# Mutations in a minibinder against a Bacillus PrcB C-terminal domain-containing protein

The target is a PrcB C-terminal domain-containing protein from Bacillus.

Target sequence: MMSKRKIGIMLLLSITTSVFVGCSNENTLMKKDTWTVKELKTQKEIKYELLDESVLNEGDMKSWYEKSSKEKGVHSKTDKEYTYIVIADGKKFTTGYGIELFDVRKANKDIVVGYNVVEPEKNTSIEEKESYPHMILRIKAEDEKIVGKKIKEK

Starting minibinder: MFYSVEELERKFRESKDPDDRAVILFRLERMLRQAVGVLPPEEQDEYRRRLRAGDNRALDFNAKEFSPRTQRQFDRVAEVLRRLRAAEAQ

The predicted pose of the binder on its target:
Amino acid sequence: MMSKRKIGIMLLLSITTSVFVGCSNENTLMKKDTWTVKELKTQKEIKYELLDESVLNEGDMKSWYEKSSKEKGVHSKTDKEYTYIVIADGKKFTTGYGIELFDVRKANKDIVVGYNVVEPEKNTSIEEKESYPHMILRIKAEDEKIVGKKIKEK
Amino acid sequence: MFYSVEELERKFRESKDPDDRAVILFRLERMLRQAVGVLPPEEQDEYRRRLRAGDNRALDFNAKEFSPRTQRQFDRVAEVLRRLRAAEAQ
Repeated sequence: MMSKRKIGIMLLLSITTSVFVGCSNENTLMKKDTWTVKELKTQKEIKYELLDESVLNEGDMKSWYEKSSKEKGVHSKTDKEYTYIVIADGKKFTTGYGIELFDVRKANKDIVVGYNVVEPEKNTSIEEKESYPHMILRIKAEDEKIVGKKIKEK
Repeated sequence: MFYSVEELERKFRESKDPDDRAVILFRLERMLRQAVGVLPPEEQDEYRRRLRAGDNRALDFNAKEFSPRTQRQFDRVAEVLRRLRAAEAQ
């Protein structure tokens, strides 16, 4: 990122305070674990494709998918054309969980995936069976960090 | 897992929370964005720009790439979104 040369000279005296005040608020937003959809919409749209597992059924990609889909987190792997993203919430002991993807955005240098975990509805036909709720998507190949943000609904 | 269009409208009308309402509007817009995924990339980009701008002409949209079933579902979502945007703007 290009330094603010005039302001950079003053960095020792006031820029740290100005950075805390958040002139742009982008660094503050990246520190938040939960975003509103209004905050999400302020960031640049990234086109994405939802995939099923059949697209990731060969070679290194299959091995990566099988590991990533079972571990809680937002995982990524980039080939020549695409960055593949798995959003996973880890092992559950019942059926009924899912992932809701809101959008993929670029915030500062980071790629942000806005999502929530959908929990089972009470009083439904829920099986006591291990499950690994996850979602697969891809975007045009990116070298930047991929981070997940939960979306506030209340 | 996915809410029906009718369920989203009911939830919007019952909610007093602006954050809940904003999420519901976002979900409806996402349904429209996903439906146009069958279009050529340049047409998808143009549609997304119009929808983002709040242009209600995006809500009265036909595409030959839509099956009749897809067009009907698109129209249902668009009609609800139009009503809820109007209610939000009063």

Every structure and every effect on binding described here comes from computation rather than from experiment.

## Methionine in place of Asp20

The starting design is the first template, the best design so far, on which each mutant is built. Methionine replaces its Asp20, a helix 2 residue that grazes target Glu153 and Lys154. Predicted affinity is far lower, and the mutant is discarded. No reliable pose emerges, so contacts cannot explain the loss.

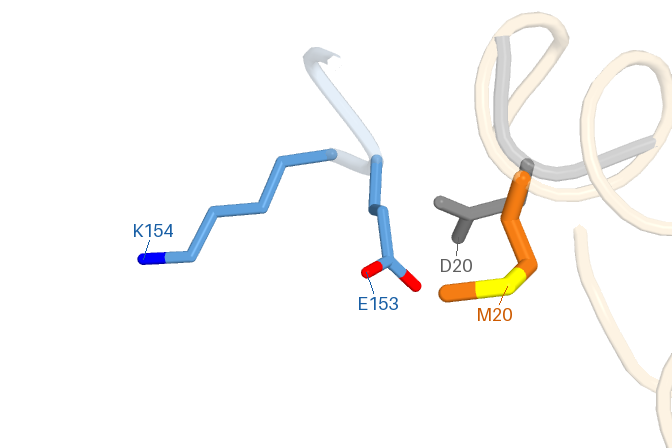
Methionine (orange) in place of Asp20 (gray), overlaid on the template's pose, with target Glu153 and Lys154 (blue). The close-ups each come from a single predicted structure, whose polar contacts are dashed; the text follows the consensus of the predictions, so the two can differ.

## Isoleucine in place of Arg30

On helix 2, Arg30 forms a salt bridge with target Glu100 and a hydrogen bond to the backbone of target Leu101. With isoleucine here, predicted affinity falls sharply, and the template stands. Isoleucine rests against target Phe102, the binder shifts, and its Asp45 loses a salt bridge to target Lys47. A branched, nonpolar side chain probably suits the nearby polar backbone poorly.

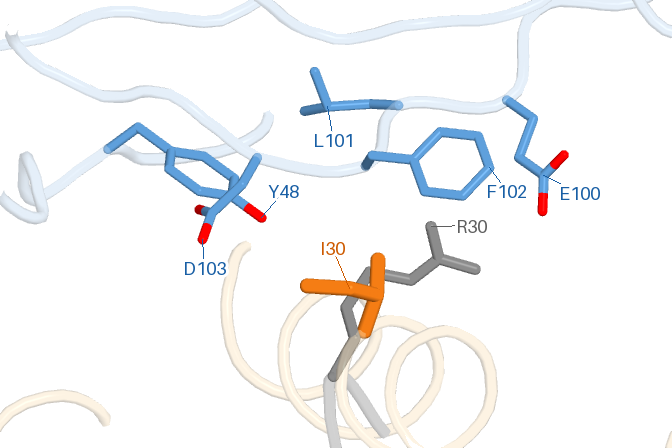
Isoleucine in place of Arg30, with target Glu100, Leu101 and Phe102.

## Proline in place of Val5, glutamate in place of Asp20

Val5, in helix 1, has no lasting target contact, while Asp20 lies at the interface's edge. The double mutant has much lower predicted affinity and is dropped. It cannot be placed on the target with confidence. Proline may disrupt helix 1, but the two mutations' effects cannot be separated.

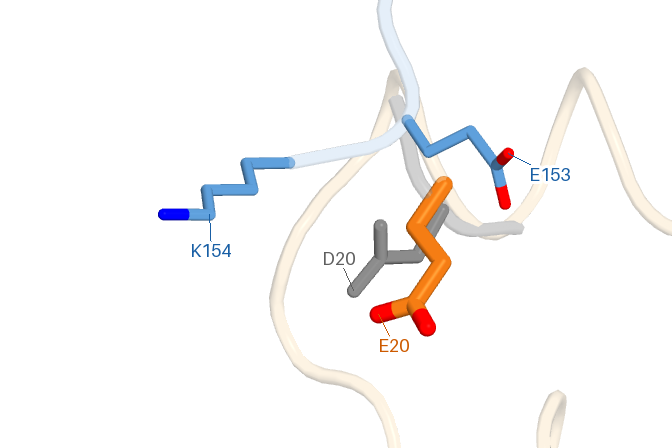
Glutamate in place of Asp20, overlaid on the template's pose, with target Glu153 and Lys154.

## Leucine in place of Val38, phenylalanine in place of Pro41

Neither Val38 in helix 2 nor Pro41 in helix 3 touches the target consistently. Predicted affinity is higher, and this mutant becomes the template. In a shifted pose, Leu38 meets target Leu50. Phe41 nestles among target Lys47, Tyr48, Glu49, Tyr82, Arg138, Ile139 and Lys140, its backbone hydrogen-bonding to Glu49. Burying nonpolar surface against aromatic rings and long side-chain stems plausibly helps, though either mutation could contribute.

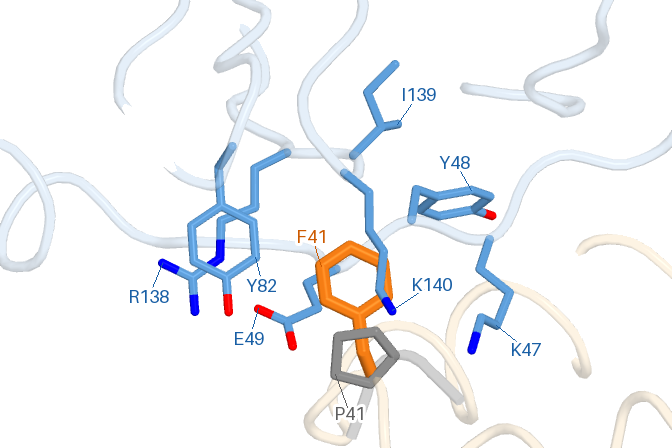
Phenylalanine in place of Pro41, the old binder overlaid on the new pose, with target Tyr48, Tyr82, Arg138 and Lys140.

## Alanine in place of Phe26

The ring of Phe26, on helix 2, lies against target Val37, Leu40, Lys41 and Phe102. Trimming it to alanine leaves predicted affinity about the same, and the template is retained. Ala26 makes no stable contact, but the binder moves, bringing its Tyr3 to target Glu100 and its Arg30 to target Glu153. These gains may offset the losses.

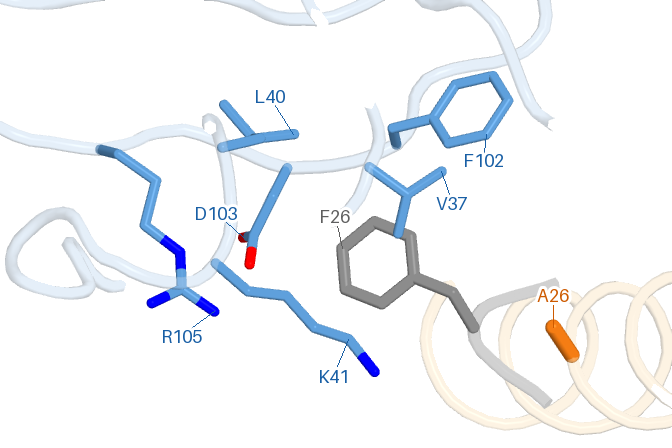
Alanine in place of Phe26, with target Val37, Leu40, Lys41 and Phe102.

## Proline in place of Phe41, aspartate in place of Asn56

Phe41 occupies the site around target Tyr48 and Tyr82, whereas the loop residue Asn56 has no steady partner. Predicted affinity is lower, so neither mutation is kept. Neither new residue engages the target, and the pose changes. Losing the ring is the likelier cause, although Asp56 is not tested alone.

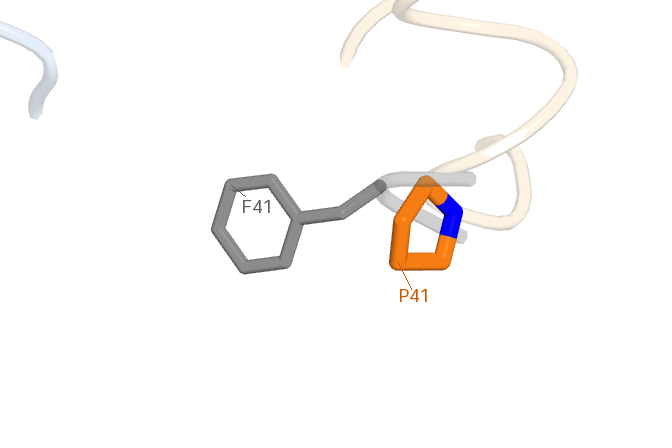
Proline in place of Phe41, with the old binder overlaid on the new pose.

## Lysine in place of Arg33, tyrosine in place of Arg48

Arg33, on helix 2, pairs with target Asp103 and bonds to the backbone of target Phe102, but sits near the target's positive Arg105. Arg48, on helix 3, pairs with target Glu45 and leans on target Lys47. Together the mutations raise predicted affinity, and both enter the template.

Lys33 bridges target Glu45 and Asp103 and touches target Tyr48, with Arg105 still close. The binder's Tyr48 lies along target Lys47. Lysine may take over the pairing with Glu45 while tyrosine removes a positive charge beside Lys47, but their shares are unknown.

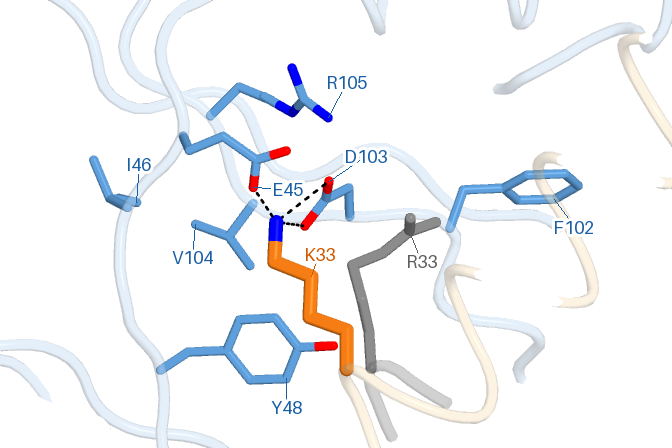
Lysine in place of Arg33, with target Glu45, Tyr48, Asp103 and Arg105.

## Alanine in place of Gln44

From helix 3, Gln44 hydrogen-bonds to the backbone of target Tyr48. Alanine lowers predicted affinity, so glutamine stays. That bond disappears, as does the one from the binder's Phe41 backbone to target Glu49, suggesting that glutamine steadies this end of the helix against the target.

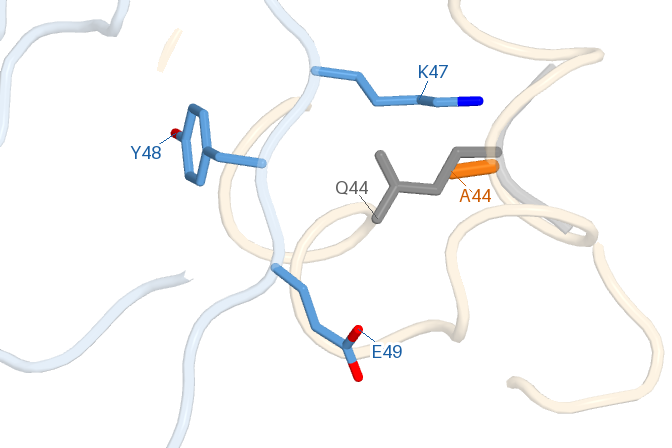
Alanine in place of Gln44, with target Lys47, Tyr48 and Glu49.

## Valine in place of Arg30, tyrosine in place of Gln44

In this template, Arg30 contacts target Glu100 and Phe102, and Gln44 holds the backbone of target Tyr48. Predicted affinity is far lower, and the pair is rejected. Val30 touches target Phe102, while Tyr44 keeps the backbone bond and covers target Lys47 to Glu49. The binder shifts, however, losing its salt bridges to target Lys154 and its Phe41 backbone bond. Valine may share isoleucine's drawback, though tyrosine's bulk could also matter.

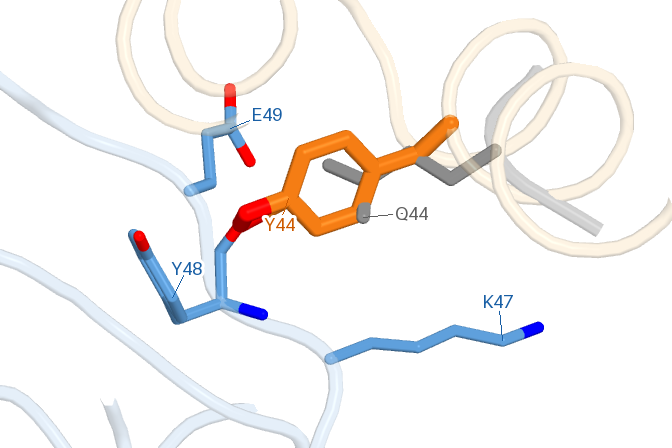
Tyrosine in place of Gln44, with target Lys47, Tyr48 and Glu49.

## Leucine in place of Glu42

Glu42, on helix 3, only brushes target Lys140. Predicted affinity is essentially unchanged with leucine, and the template stands. Leu42 finds no regular partner, so this position seems to contribute little.

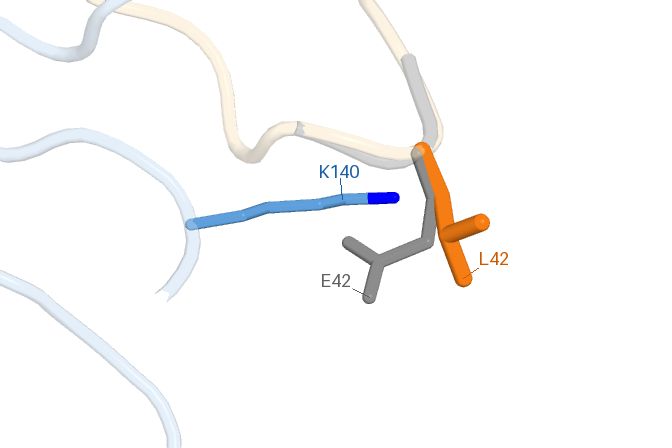
Leucine in place of Glu42, with target Lys140.

## Glycine in place of Asp45, leucine in place of the binder's Tyr48

Both helix 3 residues engage target Lys47, Asp45 through a salt bridge and Tyr48 through packing. The mutant is lower in predicted affinity and is set aside. Leu48 still meets that lysine but Gly45 does not, and the binder's Arg30 swings from target Glu100 to Glu45 and Asp103. The lost charge pair, a more flexible helix or the missing ring could each be responsible.

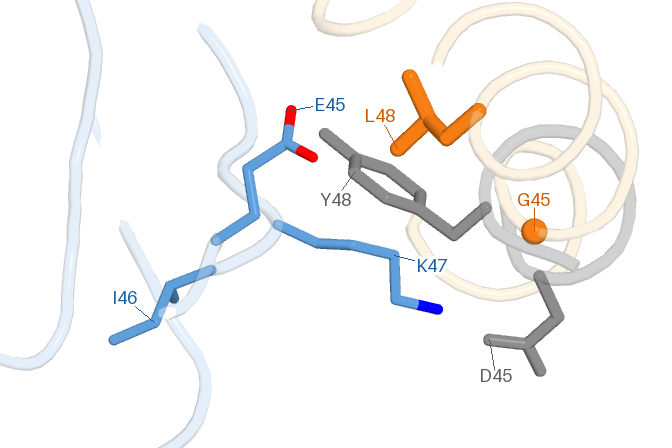
Glycine and leucine in place of binder Asp45 and Tyr48, with target Glu45, Ile46 and Lys47.

## Phenylalanine in place of Leu39, aspartate in place of Pro40

Leu39 and Pro40 link helices 2 and 3 and scarcely reach target Glu49. Predicted affinity drops, and the template keeps its loop. The new residues remain just as peripheral, while the binder's Phe41 loses contact with target Arg138. An altered loop may seat that ring less well, although the contacts offer only weak evidence.

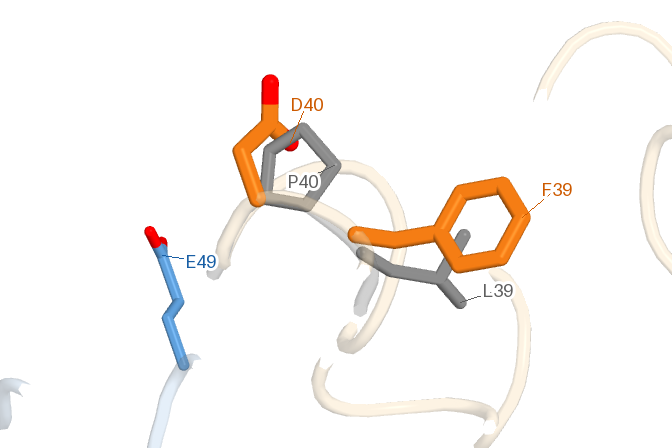
Phenylalanine and aspartate in place of Leu39 and Pro40, with target Glu49.

## Serine in place of Arg30

Arg30 still pairs with target Glu100 and lies against target Phe102. Serine gives higher predicted affinity and is carried forward. Ser30 hydrogen-bonds to the backbone of target Leu101 and Phe102, and the binder's Gln34 settles onto target Tyr48 and Leu101. The arginine's salt bridge thus appears dispensable. A small hydroxyl side chain probably allows close approach while satisfying backbone groups, which isoleucine and valine cannot do.

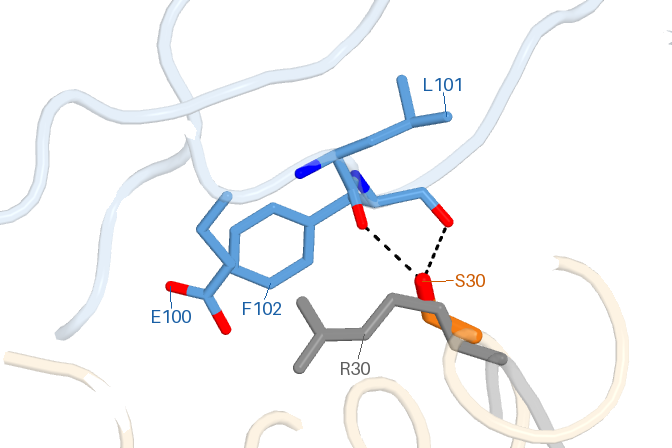
Serine in place of Arg30, with target Glu100, Leu101 and Phe102.

## Glutamate in place of Ala22, serine in place of Arg52

Ala22, on helix 2, lightly touches target Val37, and Arg52, on helix 3, has no persistent contact in this template. Predicted affinity hardly moves, and neither mutation is adopted. Glu22 forms salt bridges with target Lys38 and Lys41, while Ser52 stays unengaged. Packing lost at binder Gln34 and Leu51 may cancel any gain.

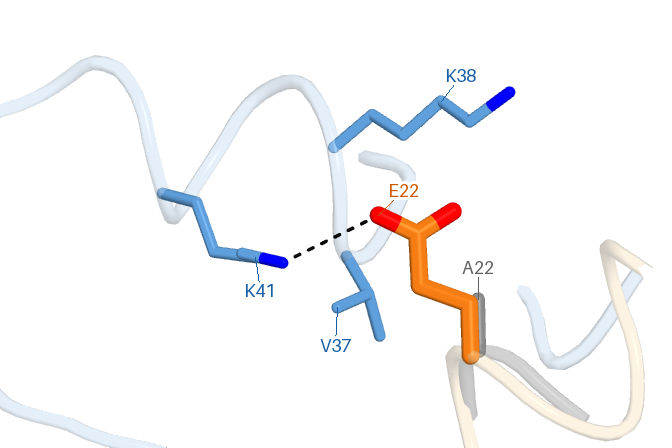
Glutamate in place of Ala22, with target Val37, Lys38 and Lys41.

## Phenylalanine in place of Ala35

Ala35, on helix 2, makes no sustained contact with the target. Phenylalanine yields similar predicted affinity, so alanine remains. The ring also finds no partner, which probably explains why its bulk adds nothing.

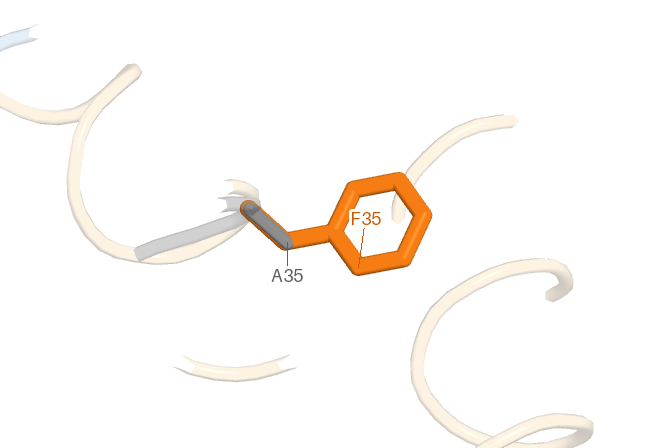
Phenylalanine in place of Ala35.

## The final design and what the predictions favor

The best design has far higher predicted affinity than the start. It carries serine in place of Arg30, lysine in place of Arg33, leucine in place of Val38, phenylalanine in place of Pro41 and tyrosine in place of Arg48.

Final sequence: MFYSVEELERKFRESKDPDDRAVILFRLESMLKQAVGLLPFEEQDEYYRRLRAGDNRALDFNAKEFSPRTQRQFDRVAEVLRRLRAAEAQ

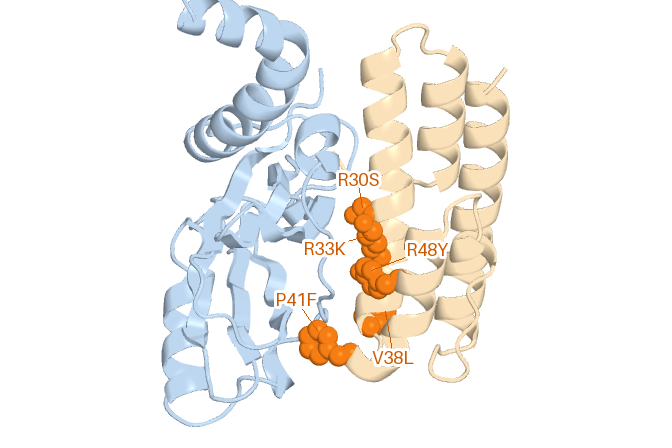
The final complex, with the target pale blue, the binder pale orange and the mutated side chains as orange spheres.

Helices 2 and 3 carry most of the modelled interface. The predictions favor an aromatic ring at binder position 41, in the site around target Tyr48 and Tyr82, together with leucine at 38 against target Leu50. They also favor polar side chains that reach the target's backbone: serine at 30 for Leu101 and Phe102, and glutamine at 44 for Tyr48. Lysine at 33 between target Glu45 and Asp103, and aspartate at 45 and tyrosine at 48 beside target Lys47, are supported only by paired mutations. Binder Phe26 touches a broad patch, yet can be trimmed at little predicted cost.

The predictions argue against branched nonpolar residues at binder position 30, alanine at 44 and methionine at 20. Less certainly, they disfavor proline at 5, glutamate at 20 and changes to the loop at 39 and 40. Hydrophobic residues that miss the target, as at 35 and 42, bring no predicted benefit.